# Shaping an antibody against a Salinivibrio DUF3293 protein

The starting design is an antibody Fv modelled against a DUF3293 domain-containing protein from Salinivibrio.

Target: MCDPDNQQELWKTYQSIAFHAPQAPDAEAFAILTAFNPRSQPLSEKENQSRNAQLESAMTQQGIRYWPMNGGAPDGSWYEPGFAVAVDKHEAMLLAQQWQQNAIYWVENDSLWLLPVLMDAFTPQSLNVRFSSLFTAATR

Starting design: VH: QVQLVQSGAEVKKPGASVKVSCKAFGYTFTDDMMHWVRQAPGQGLEWVGWIFIKSGRTKYAQKFQGRVTMTRDTSISTAYMELSRLRSDDTAVYYCARIDEDDTYLAMDVWGQGTMVTVSS VL: DIQMTQSPSSVSASVGDRVTIACRASQDINYFLNWYQQRPGKAPQLLIYAASKLQSGVPSRFSGSGSGTDFTLTINSLQPEDFATYYCQQLFNLPWTFGGGTKLEIK

Predicted structure:
């Protein structure tokens, strides 16, 4: 909480999102989350990639189904590597909390939600959009 | 009407095992997770672990790893905690507790009545 | 492991008094702090979650404050049913840990 105005700007930024991955997740409900930049505090790319590798290892050890999923600006100006994760909402919140993420996306029946994790001033918010409308199959 | 009802008190000898049950009423058992917390007589609370009911995935506090097993039977809405190789310092009341189903803050809002497990030689 | 230090370990107070109970985390836990009340012979009951949010059905004389490492439970205008033991709990990192408890006794 070093920058409360930054939290308001981050929440607004999170609402303008696009997703990219080789394929859409094969699940009706999933979270989209990353281990990059805990508490929205920038880390080096090397540290962030190490954190995502640790998250991936943890999910594999727990038998969690997941897929690669990048999130970023709709105009393509930035992105963060991450995962679509097929677990219950509470389990997704616990994962996000463990990895110190401010917020995550929740998809259920193709409806996209923004869920606060470390941002206690906000509540779950429907983005009133289909996940599929923001998703691009990008690479092999 | 949300309620967790636990099995009755147990008296065990050191080295034995105990299996405590926790039956859920008044909510959708499979959509949630169950915690186990214990309290030695006159002492504070200690988290033992959790189980996600749908998947069966578990997480245990390190000090119980290798001695505790948490399971569930969704056909009868019942969670179980089994603790093996019992010692006298395992004497405690064992509670099950669930997460508030509408809560994104993961708070333990409903607790069972507790099961006293006494380990004495 | 995150250590939760509760103070005081016990307090004597009268009906109508204002009581504060402190809880300090060994590292930053954001707002992931719950308060529980345990009456003698009963299971714990949730009072406060997310450091400051009042659980449904809990009287408004209870309040929680703090973030980061320092947290406070306040009981305004103490009632006879409030004589119990109070525990804080962090749920930021595993293992989840509780404070040692604060026993509130009638003076």
């Amino acid at each position: 909480m070093c920058d409360p105005d930054n939290q308001q700007e981050l929440w607004k930024t999170y609402q303008s999102i696009a997703f990219h991955a080789p394929q859409a997740p094969d699940a009706e409900a999933f979270a989209i989350l990353t281990a990059f930049n805990p508490r929205s505090q920038p880390l080096s790319e090397k540290e962030n990639q190490s954190r995502n590798a640790q998250l991936e290892s943890a999910m594999t050890q727990q038998g969690i189904r997941y897929w690669p999923m990048n999130g970023g600006a709709p105009d393509g100006s930035w992105y963060e590597p991450g995962f679509a994760v097929a677990v219950d909402k509470h389990e997704a919140m616990l994962l996000a909390q463990q990895w110190q993420q401010n917020a995550i996306y929740w998809v259920e029946n193709d409806s996209l939600w923004l869920l606060p994790v470390l941002m206690d001033a906000f509540t779950p918010q429907s983005l009133n959009v289909r996940f599929s409308s923001l998703f691009t199959a990008a690479t092999r | 009407q949300v309620q967790l009802v636990q099995s009755g008190a147990e008296v065990k000898k050191p080295g034995a095992s105990v299996k405590v049950s926790c039956k859920a009423f008044g909510y959708t058992f499979t959509d949630d997770m169950m915690h186990w917390v214990r309290q030695a007589p006159g002492q504070g609370l200690e988290w033992v672990g959790w189980i996600f009911i749908k998947s069966g995935r578990t997480k245990y506090a390190q000090k119980f790893q290798g001695r505790v097993t948490m399971t569930r039977d969704t056909s009868i809405s019942t969670a179980y905690m089994e603790l093996s190789r019992l010692r006298s310092d395992d004497t405690a009341v064992y509670y099950c507790a669930r997460i508030d189903e509408d809560d994104t803050y993961l708070a333990m809002d409903v607790w069972g009545q507790g099961t006293m497990v006494t380990v004495s030689s | 492991d995150i250590q939760m230090t509760q103070s005081p370990s016990s307090v004597s107070a009268s009906v109508g008094d204002r009581v504060t109970i402190a809880c300090r985390a060994s590292q930053d836990i954001n707002y992931f702090l719950n308060w529980y009340q345990q009456r003698p012979g009963k299971a714990p009951q949730l009072l406060i979650y997310a450091a400051s949010k009042l659980q449904s059905g809990v009287p408004s004389r209870f309040s929680g404050s703090g973030s980061g490492t320092d947290f406070t439970l306040t009981i305004n205008s103490l009632q006879p049913e409030d004589f119990a033991t109070y525990y804080c709990q962090q749920l930021f990192n595993l293992p989840w840990t509780f404070g040692g408890g604060t026993k509130l006794e009638i003076k």

Numbering is sequential along each chain. Heavy-chain loops gather around target His90, Glu91 and Leu94, on one helix. Light-chain loops meet target Gln97 and the loop from Val117 to Asp120.

All structures and outcomes here come from prediction, not from measurement. Each variant is built on and compared with the reference, the best design so far.

## 1. Light-chain 30 and 32

Q: What happens with aspartate in place of light-chain Asn30 and tryptophan in place of Phe32?

A: Predicted affinity decreases sharply, and the reference stays. Both original residues rest against target Leu118, with the phenylalanine also meeting Gln97 and Val117. The variant cannot be placed reliably, so contacts cannot tell us whether charge or bulk is responsible.

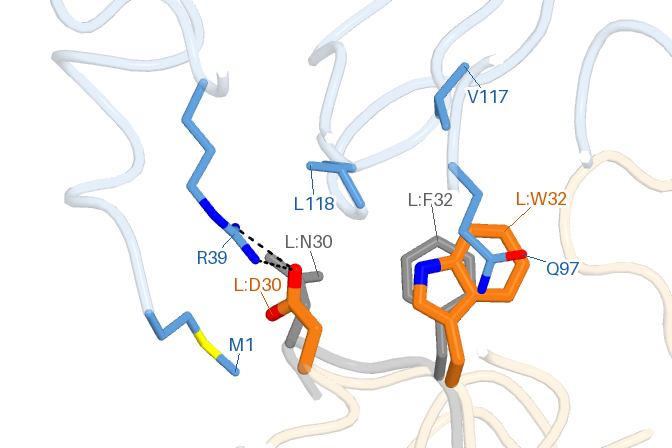
Light-chain Asp30 and Trp32 (orange) replace the old side chains (gray), with target Gln97, Val117 and Leu118 in blue. Here and below, any dashes link polar atoms that lie close in one sampled model; the discussion ignores those that don't recur across predictions.

## 2. Light-chain 28 and 31

Q: What about tyrosine in place of light-chain Asp28 and arginine in place of Tyr31?

A: Predicted affinity is essentially unchanged, so neither is kept. Position 28 loses its salt bridge to target Arg39. Position 31 gives up target Val117 and Leu118 but forms a salt bridge with Asp120. Gains and losses may cancel.

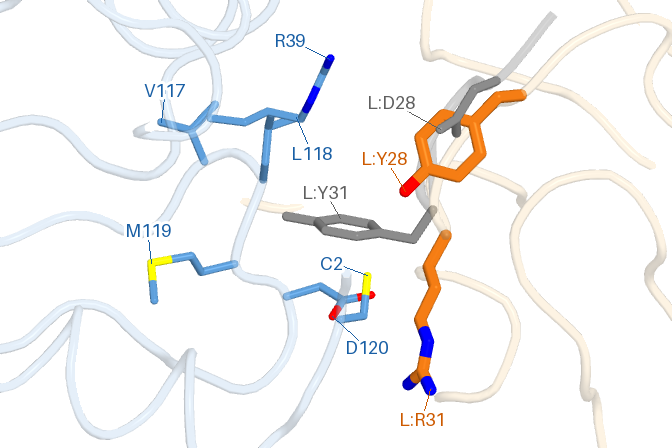
Light-chain Tyr28 and Arg31 substitutions, with target Arg39, Leu118 and Asp120.

## 3. Heavy-chain 104

Q: How does isoleucine in place of heavy-chain Thr104 fare?

A: The modelled interaction gets stronger, making this the reference. Threonine only grazes target Met93 and Pro124, whereas isoleucine settles against both and reaches Pro116. A larger, nonpolar side chain probably suits this hydrophobic patch.

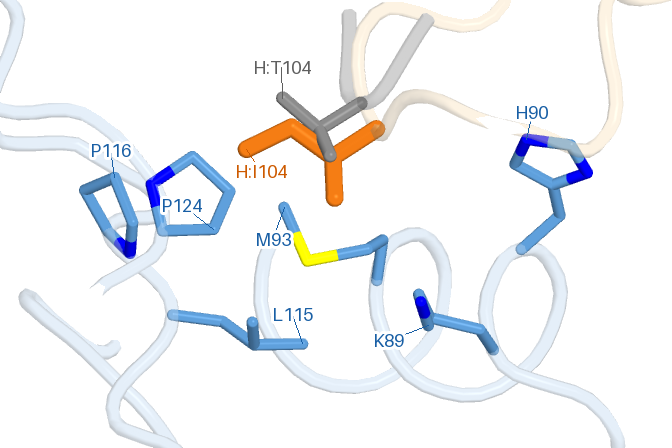
Isoleucine replacing heavy-chain Thr104, with target Met93, Pro116 and Pro124.

## 4. Heavy-chain 104

Q: What follows from valine in place of heavy-chain Ile104?

A: Predicted affinity is lower, so isoleucine stays. Valine keeps target Met93 and Pro124 but loses Pro116. One carbon shorter, it seems to cover the patch less fully.

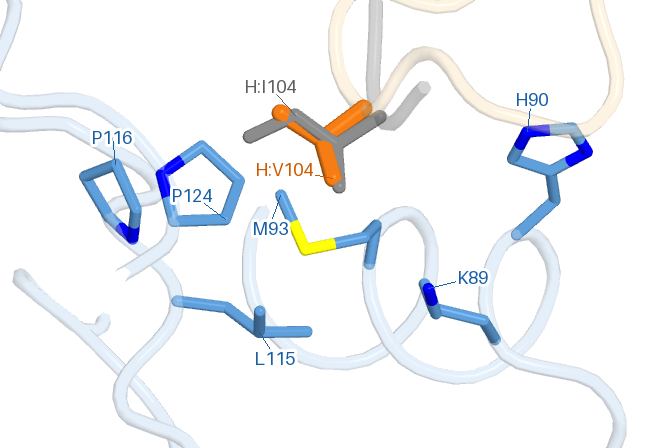
Valine replacing heavy-chain Ile104, with target Met93, Pro116 and Pro124.

## 5. Heavy-chain 103 and 105

Q: What about asparagine in place of heavy-chain Asp103 and lysine in place of Tyr105?

A: The modelled interaction gets much weaker, and both are dropped. The backbone hydrogen bond from position 103 to target His90 disappears, as does the tyrosine's faint contact with target Phe122 and Thr123. A more positive loop may sit poorly near target Lys89, though neither substitution is tested alone.

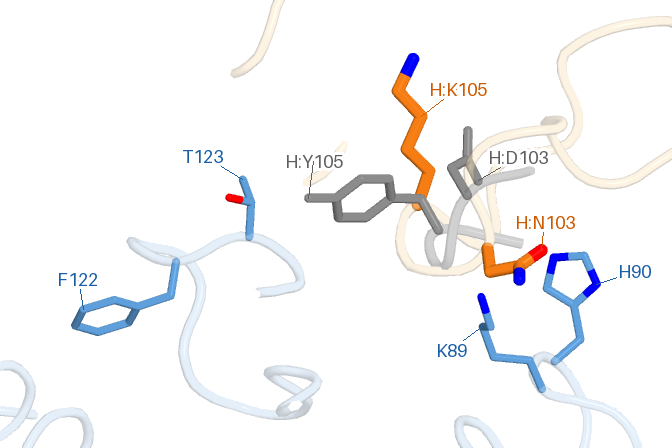
Heavy-chain Asn103 and Lys105 substitutions, with target Lys89, His90 and Phe122.

## 6. Light-chain 32

Q: What does methionine in place of light-chain Phe32 do?

A: It is expected to reduce affinity and is not kept. Both side chains lie against target Gln97 and Leu118, so the contacts leave the difference unexplained.

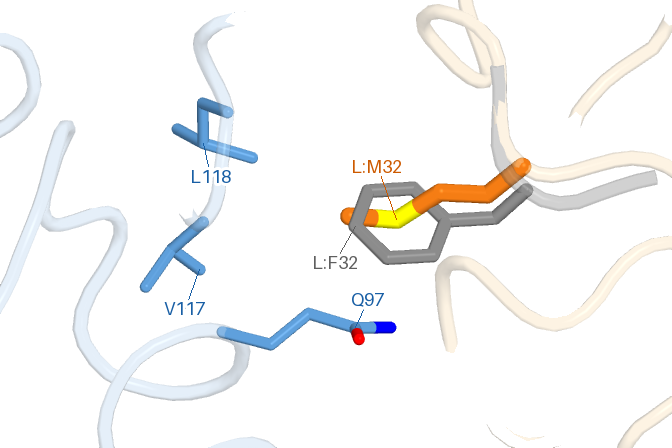
Methionine replacing light-chain Phe32, with target Gln97 and Leu118.

## 7. Light-chain 31 and 32

Q: What happens with methionine in place of light-chain Tyr31 and glutamine in place of Phe32?

A: Predicted affinity is far lower, leaving the reference unchanged. Both original rings contact target Leu118, and the tyrosine hydrogen-bonds to the target's Val117 backbone. Removing both may leave this loop poorly supported, but the variant yields no dependable structure to check.

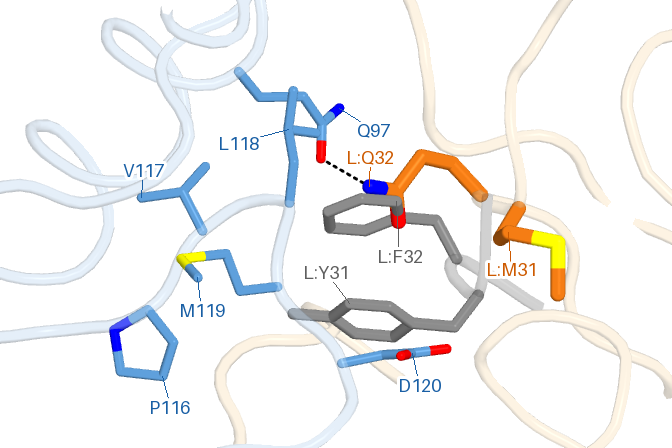
Light-chain Met31 and Gln32 substitutions, with target Gln97, Val117 and Leu118.

## 8. Heavy-chain 52

Q: How does isoleucine in place of heavy-chain Phe52 fare?

A: Predicted affinity decreases, so phenylalanine stays. Isoleucine retains target Asp88 and Glu91 but loses His90 and Leu94, suggesting that the ring spans this surface better. Neighbours adjust too: heavy-chain Met33 gains target His90, while heavy-chain Arg57 loses target Ile64.

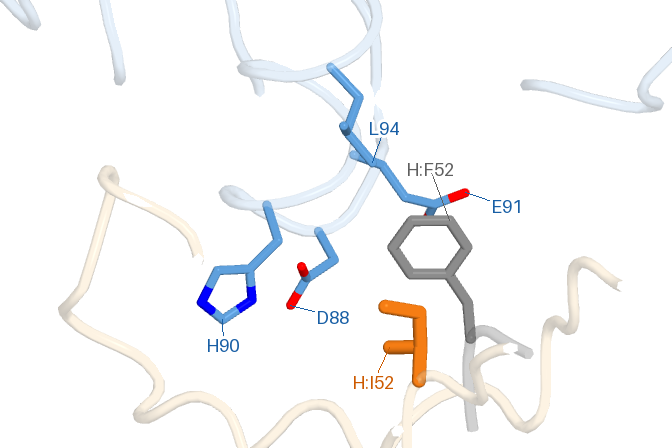
Isoleucine replacing heavy-chain Phe52, with target His90, Glu91 and Leu94.

## 9. Light-chain 31 and 32

Q: What happens with phenylalanine in place of light-chain Tyr31 and lysine in place of Phe32?

A: Predicted affinity increases, and both enter the reference. Position 31 loses its hydrogen bond to the target's Val117 backbone but adds contact with target Met119. Lysine now hydrogen-bonds to that backbone and to target Gln97, and the salt bridge from light-chain Asp28 to target Arg39 reappears. Lysine may take over the tyrosine's polar role, but the credit belongs to the pair.

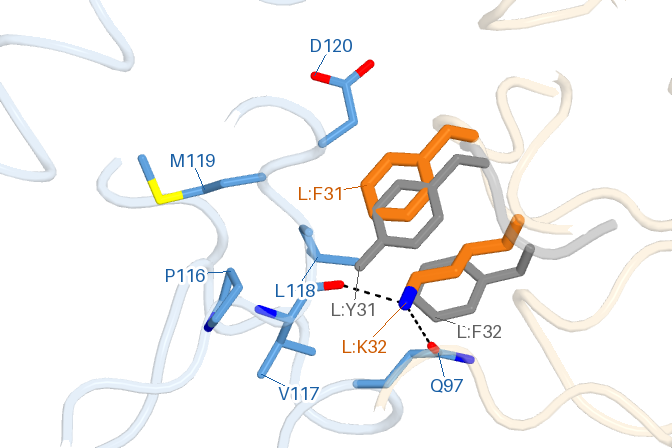
Light-chain Phe31 and Lys32 substitutions, with target Gln97, Val117 and Met119.

## 10. Light-chain 30 and 31

Q: What follows from serine in place of light-chain Asn30 and isoleucine in place of Phe31?

A: The modelled interaction gets weaker, and the reference holds. Serine loses asparagine's packing on target Leu118 and its hydrogen bond to that backbone. Isoleucine keeps target Asp120 but loses Leu118 and Met119. The smaller pair apparently falls short of the loop.

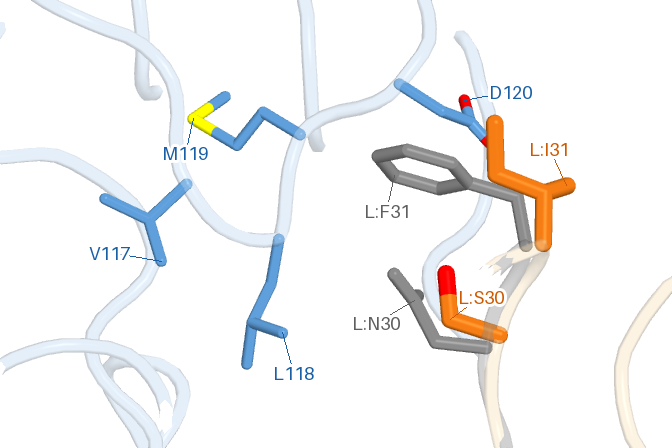
Light-chain Ser30 and Ile31 substitutions, with target Leu118, Met119 and Asp120.

## 11. Heavy-chain 100 and 106

Q: What about asparagine in place of heavy-chain Asp100 and isoleucine in place of Leu106?

A: Predicted affinity is higher, and both carry forward. Asparagine makes no lasting target contact, and isoleucine meets target His90 and Leu94 just as leucine does. The gains lie nearby: the backbone of heavy-chain Asp102 hydrogen-bonds to target His90, heavy-chain Asp103 forms a salt bridge with target Lys89, and heavy-chain Ile104 reaches target Leu115. The pair may subtly reposition the loop.

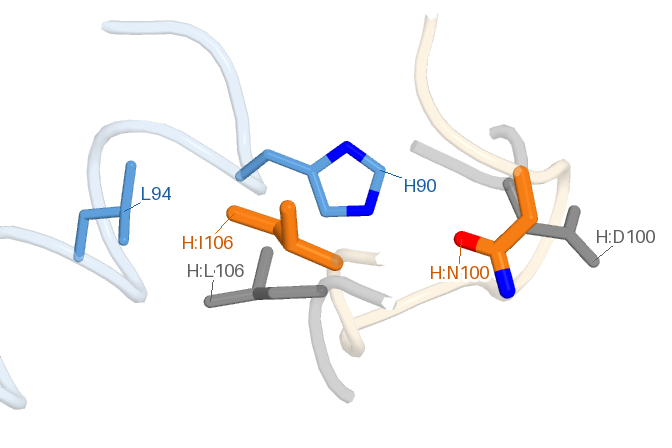
Heavy-chain Asn100 and Ile106 substitutions, with target His90 and Leu94.

## 12. Heavy-chain 50 and 57

Q: How do isoleucine in place of heavy-chain Trp50 and tyrosine in place of Arg57 fare?

A: Together they are expected to reduce affinity, so neither stays. Position 50 loses target Leu94, while position 57 loses target Ile64 and the Glu91 salt bridge. Heavy-chain Asp31 also approaches target Asp88, where like charges may repel.

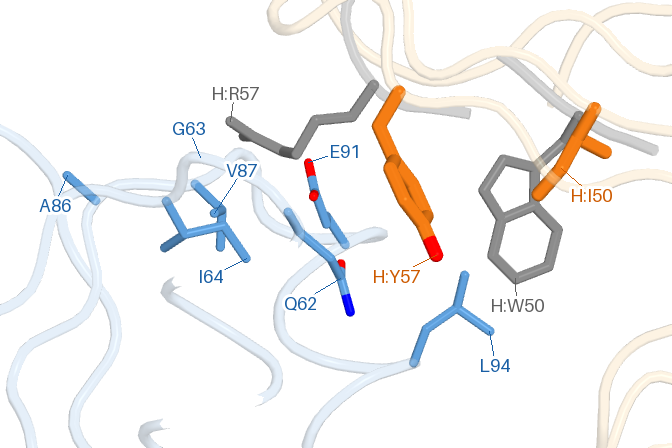
Heavy-chain Ile50 and Tyr57 substitutions, with target Ile64, Glu91 and Leu94.

## 13. Heavy-chain 52 and 104

Q: What happens with tryptophan in place of heavy-chain Phe52 and valine in place of Ile104?

A: Predicted affinity decreases, and the reference stays. Tryptophan adds contact with target His90, but valine loses target Pro116. Since valine is unfavorable alone, tryptophan's own effect remains unclear.

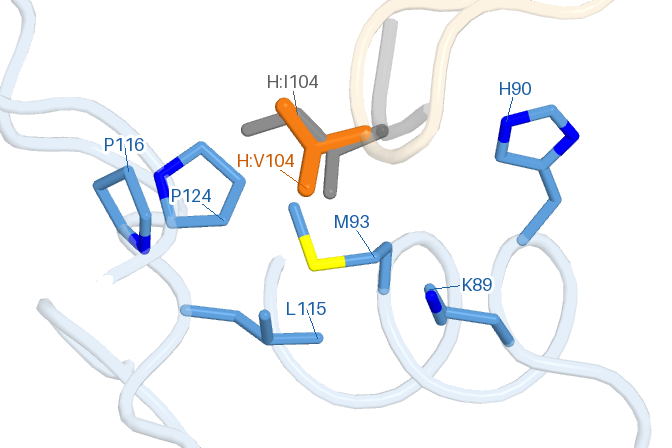
Valine replacing heavy-chain Ile104, with target Met93, Leu115 and Pro116.

## 14. Heavy-chain 104 and light-chain 91

Q: What about valine in place of heavy-chain Ile104 and arginine in place of light-chain Leu91?

A: The modelled interaction gets weaker, so both are dropped. Valine this time loses target Leu115. Arginine adds a hydrogen bond to target Gln97, but light-chain Lys32 loses its own, hinting at competition. The salt bridge to target Arg39 also goes. Arginine's share of the outcome is uncertain.

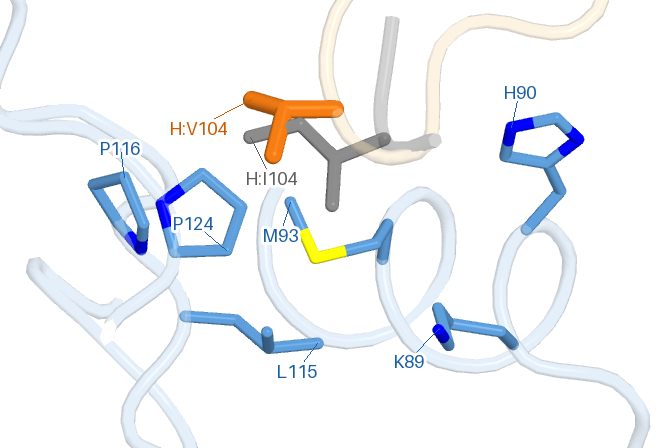
Valine replacing heavy-chain Ile104, with target Leu115, Pro116 and Pro124.

## 15. Heavy-chain 52 and light-chain 92

Q: What follows from arginine in place of heavy-chain Phe52 and tyrosine in place of light-chain Phe92?

A: Predicted affinity is much lower, and neither is kept. In the reference, the heavy-chain ring covers target Glu91 and Leu94, and the light-chain ring meets target Gln97. No reliable arrangement emerges for the variant, leaving the cause unresolved.

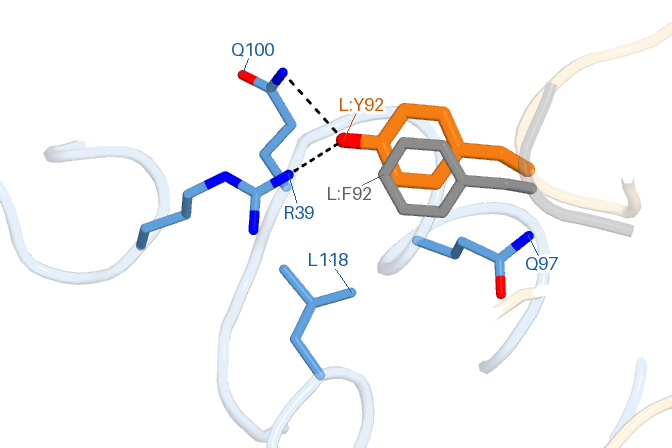
Tyrosine replacing light-chain Phe92, with target Arg39, Gln97 and Leu118.

## What this target wants

The best design overall is variant 11: VH: QVQLVQSGAEVKKPGASVKVSCKAFGYTFTDDMMHWVRQAPGQGLEWVGWIFIKSGRTKYAQKFQGRVTMTRDTSISTAYMELSRLRSDDTAVYYCARINEDDIYIAMDVWGQGTMVTVSS VL: DIQMTQSPSSVSASVGDRVTIACRASQDINFKLNWYQQRPGKAPQLLIYAASKLQSGVPSRFSGSGSGTDFTLTINSLQPEDFATYYCQQLFNLPWTFGGGTKLEIK

It carries the substitutions to heavy-chain Asn100, Ile104 and Ile106 and light-chain Phe31 and Lys32. Its predicted affinity is far higher than the starting design's, and its interface is confidently modelled.

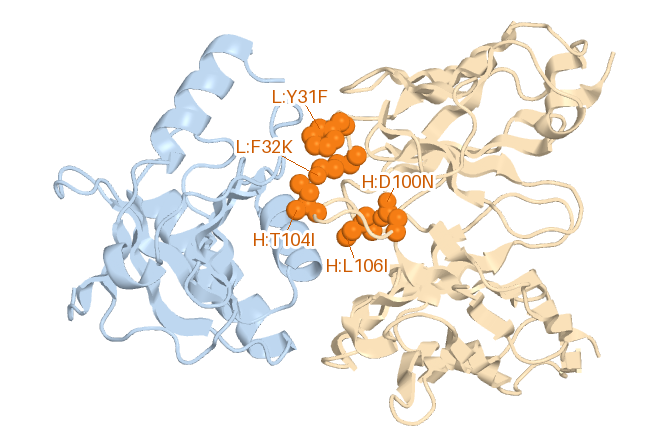
The final complex, with the target pale blue, the binder pale orange and side chains that differ from the start as orange spheres.

On the heavy-chain side, the predictions favor isoleucine over threonine or valine at 104, against target Met93, Leu115, Pro116 and Pro124. They favor keeping aromatic rings at 50 and 52 over target Leu94, arginine at 57 opposite target Glu91, and aspartate at 103 beside target Lys89 and His90, along with the heavy-chain Asn100 and Ile106 pair.

On the light-chain side, they favor asparagine at 30 and a ring at 31 along the target's Leu118 loop, with lysine at 32 donating hydrogen bonds to target Gln97 and the Val117 backbone. Light-chain Leu91 and Phe92 also hold target Gln97 through their backbones.

The predictions discourage shrinking the side chains that cover these surfaces, combining a lost acid with an added base near target Lys89, and removing both rings at light-chain 31 and 32.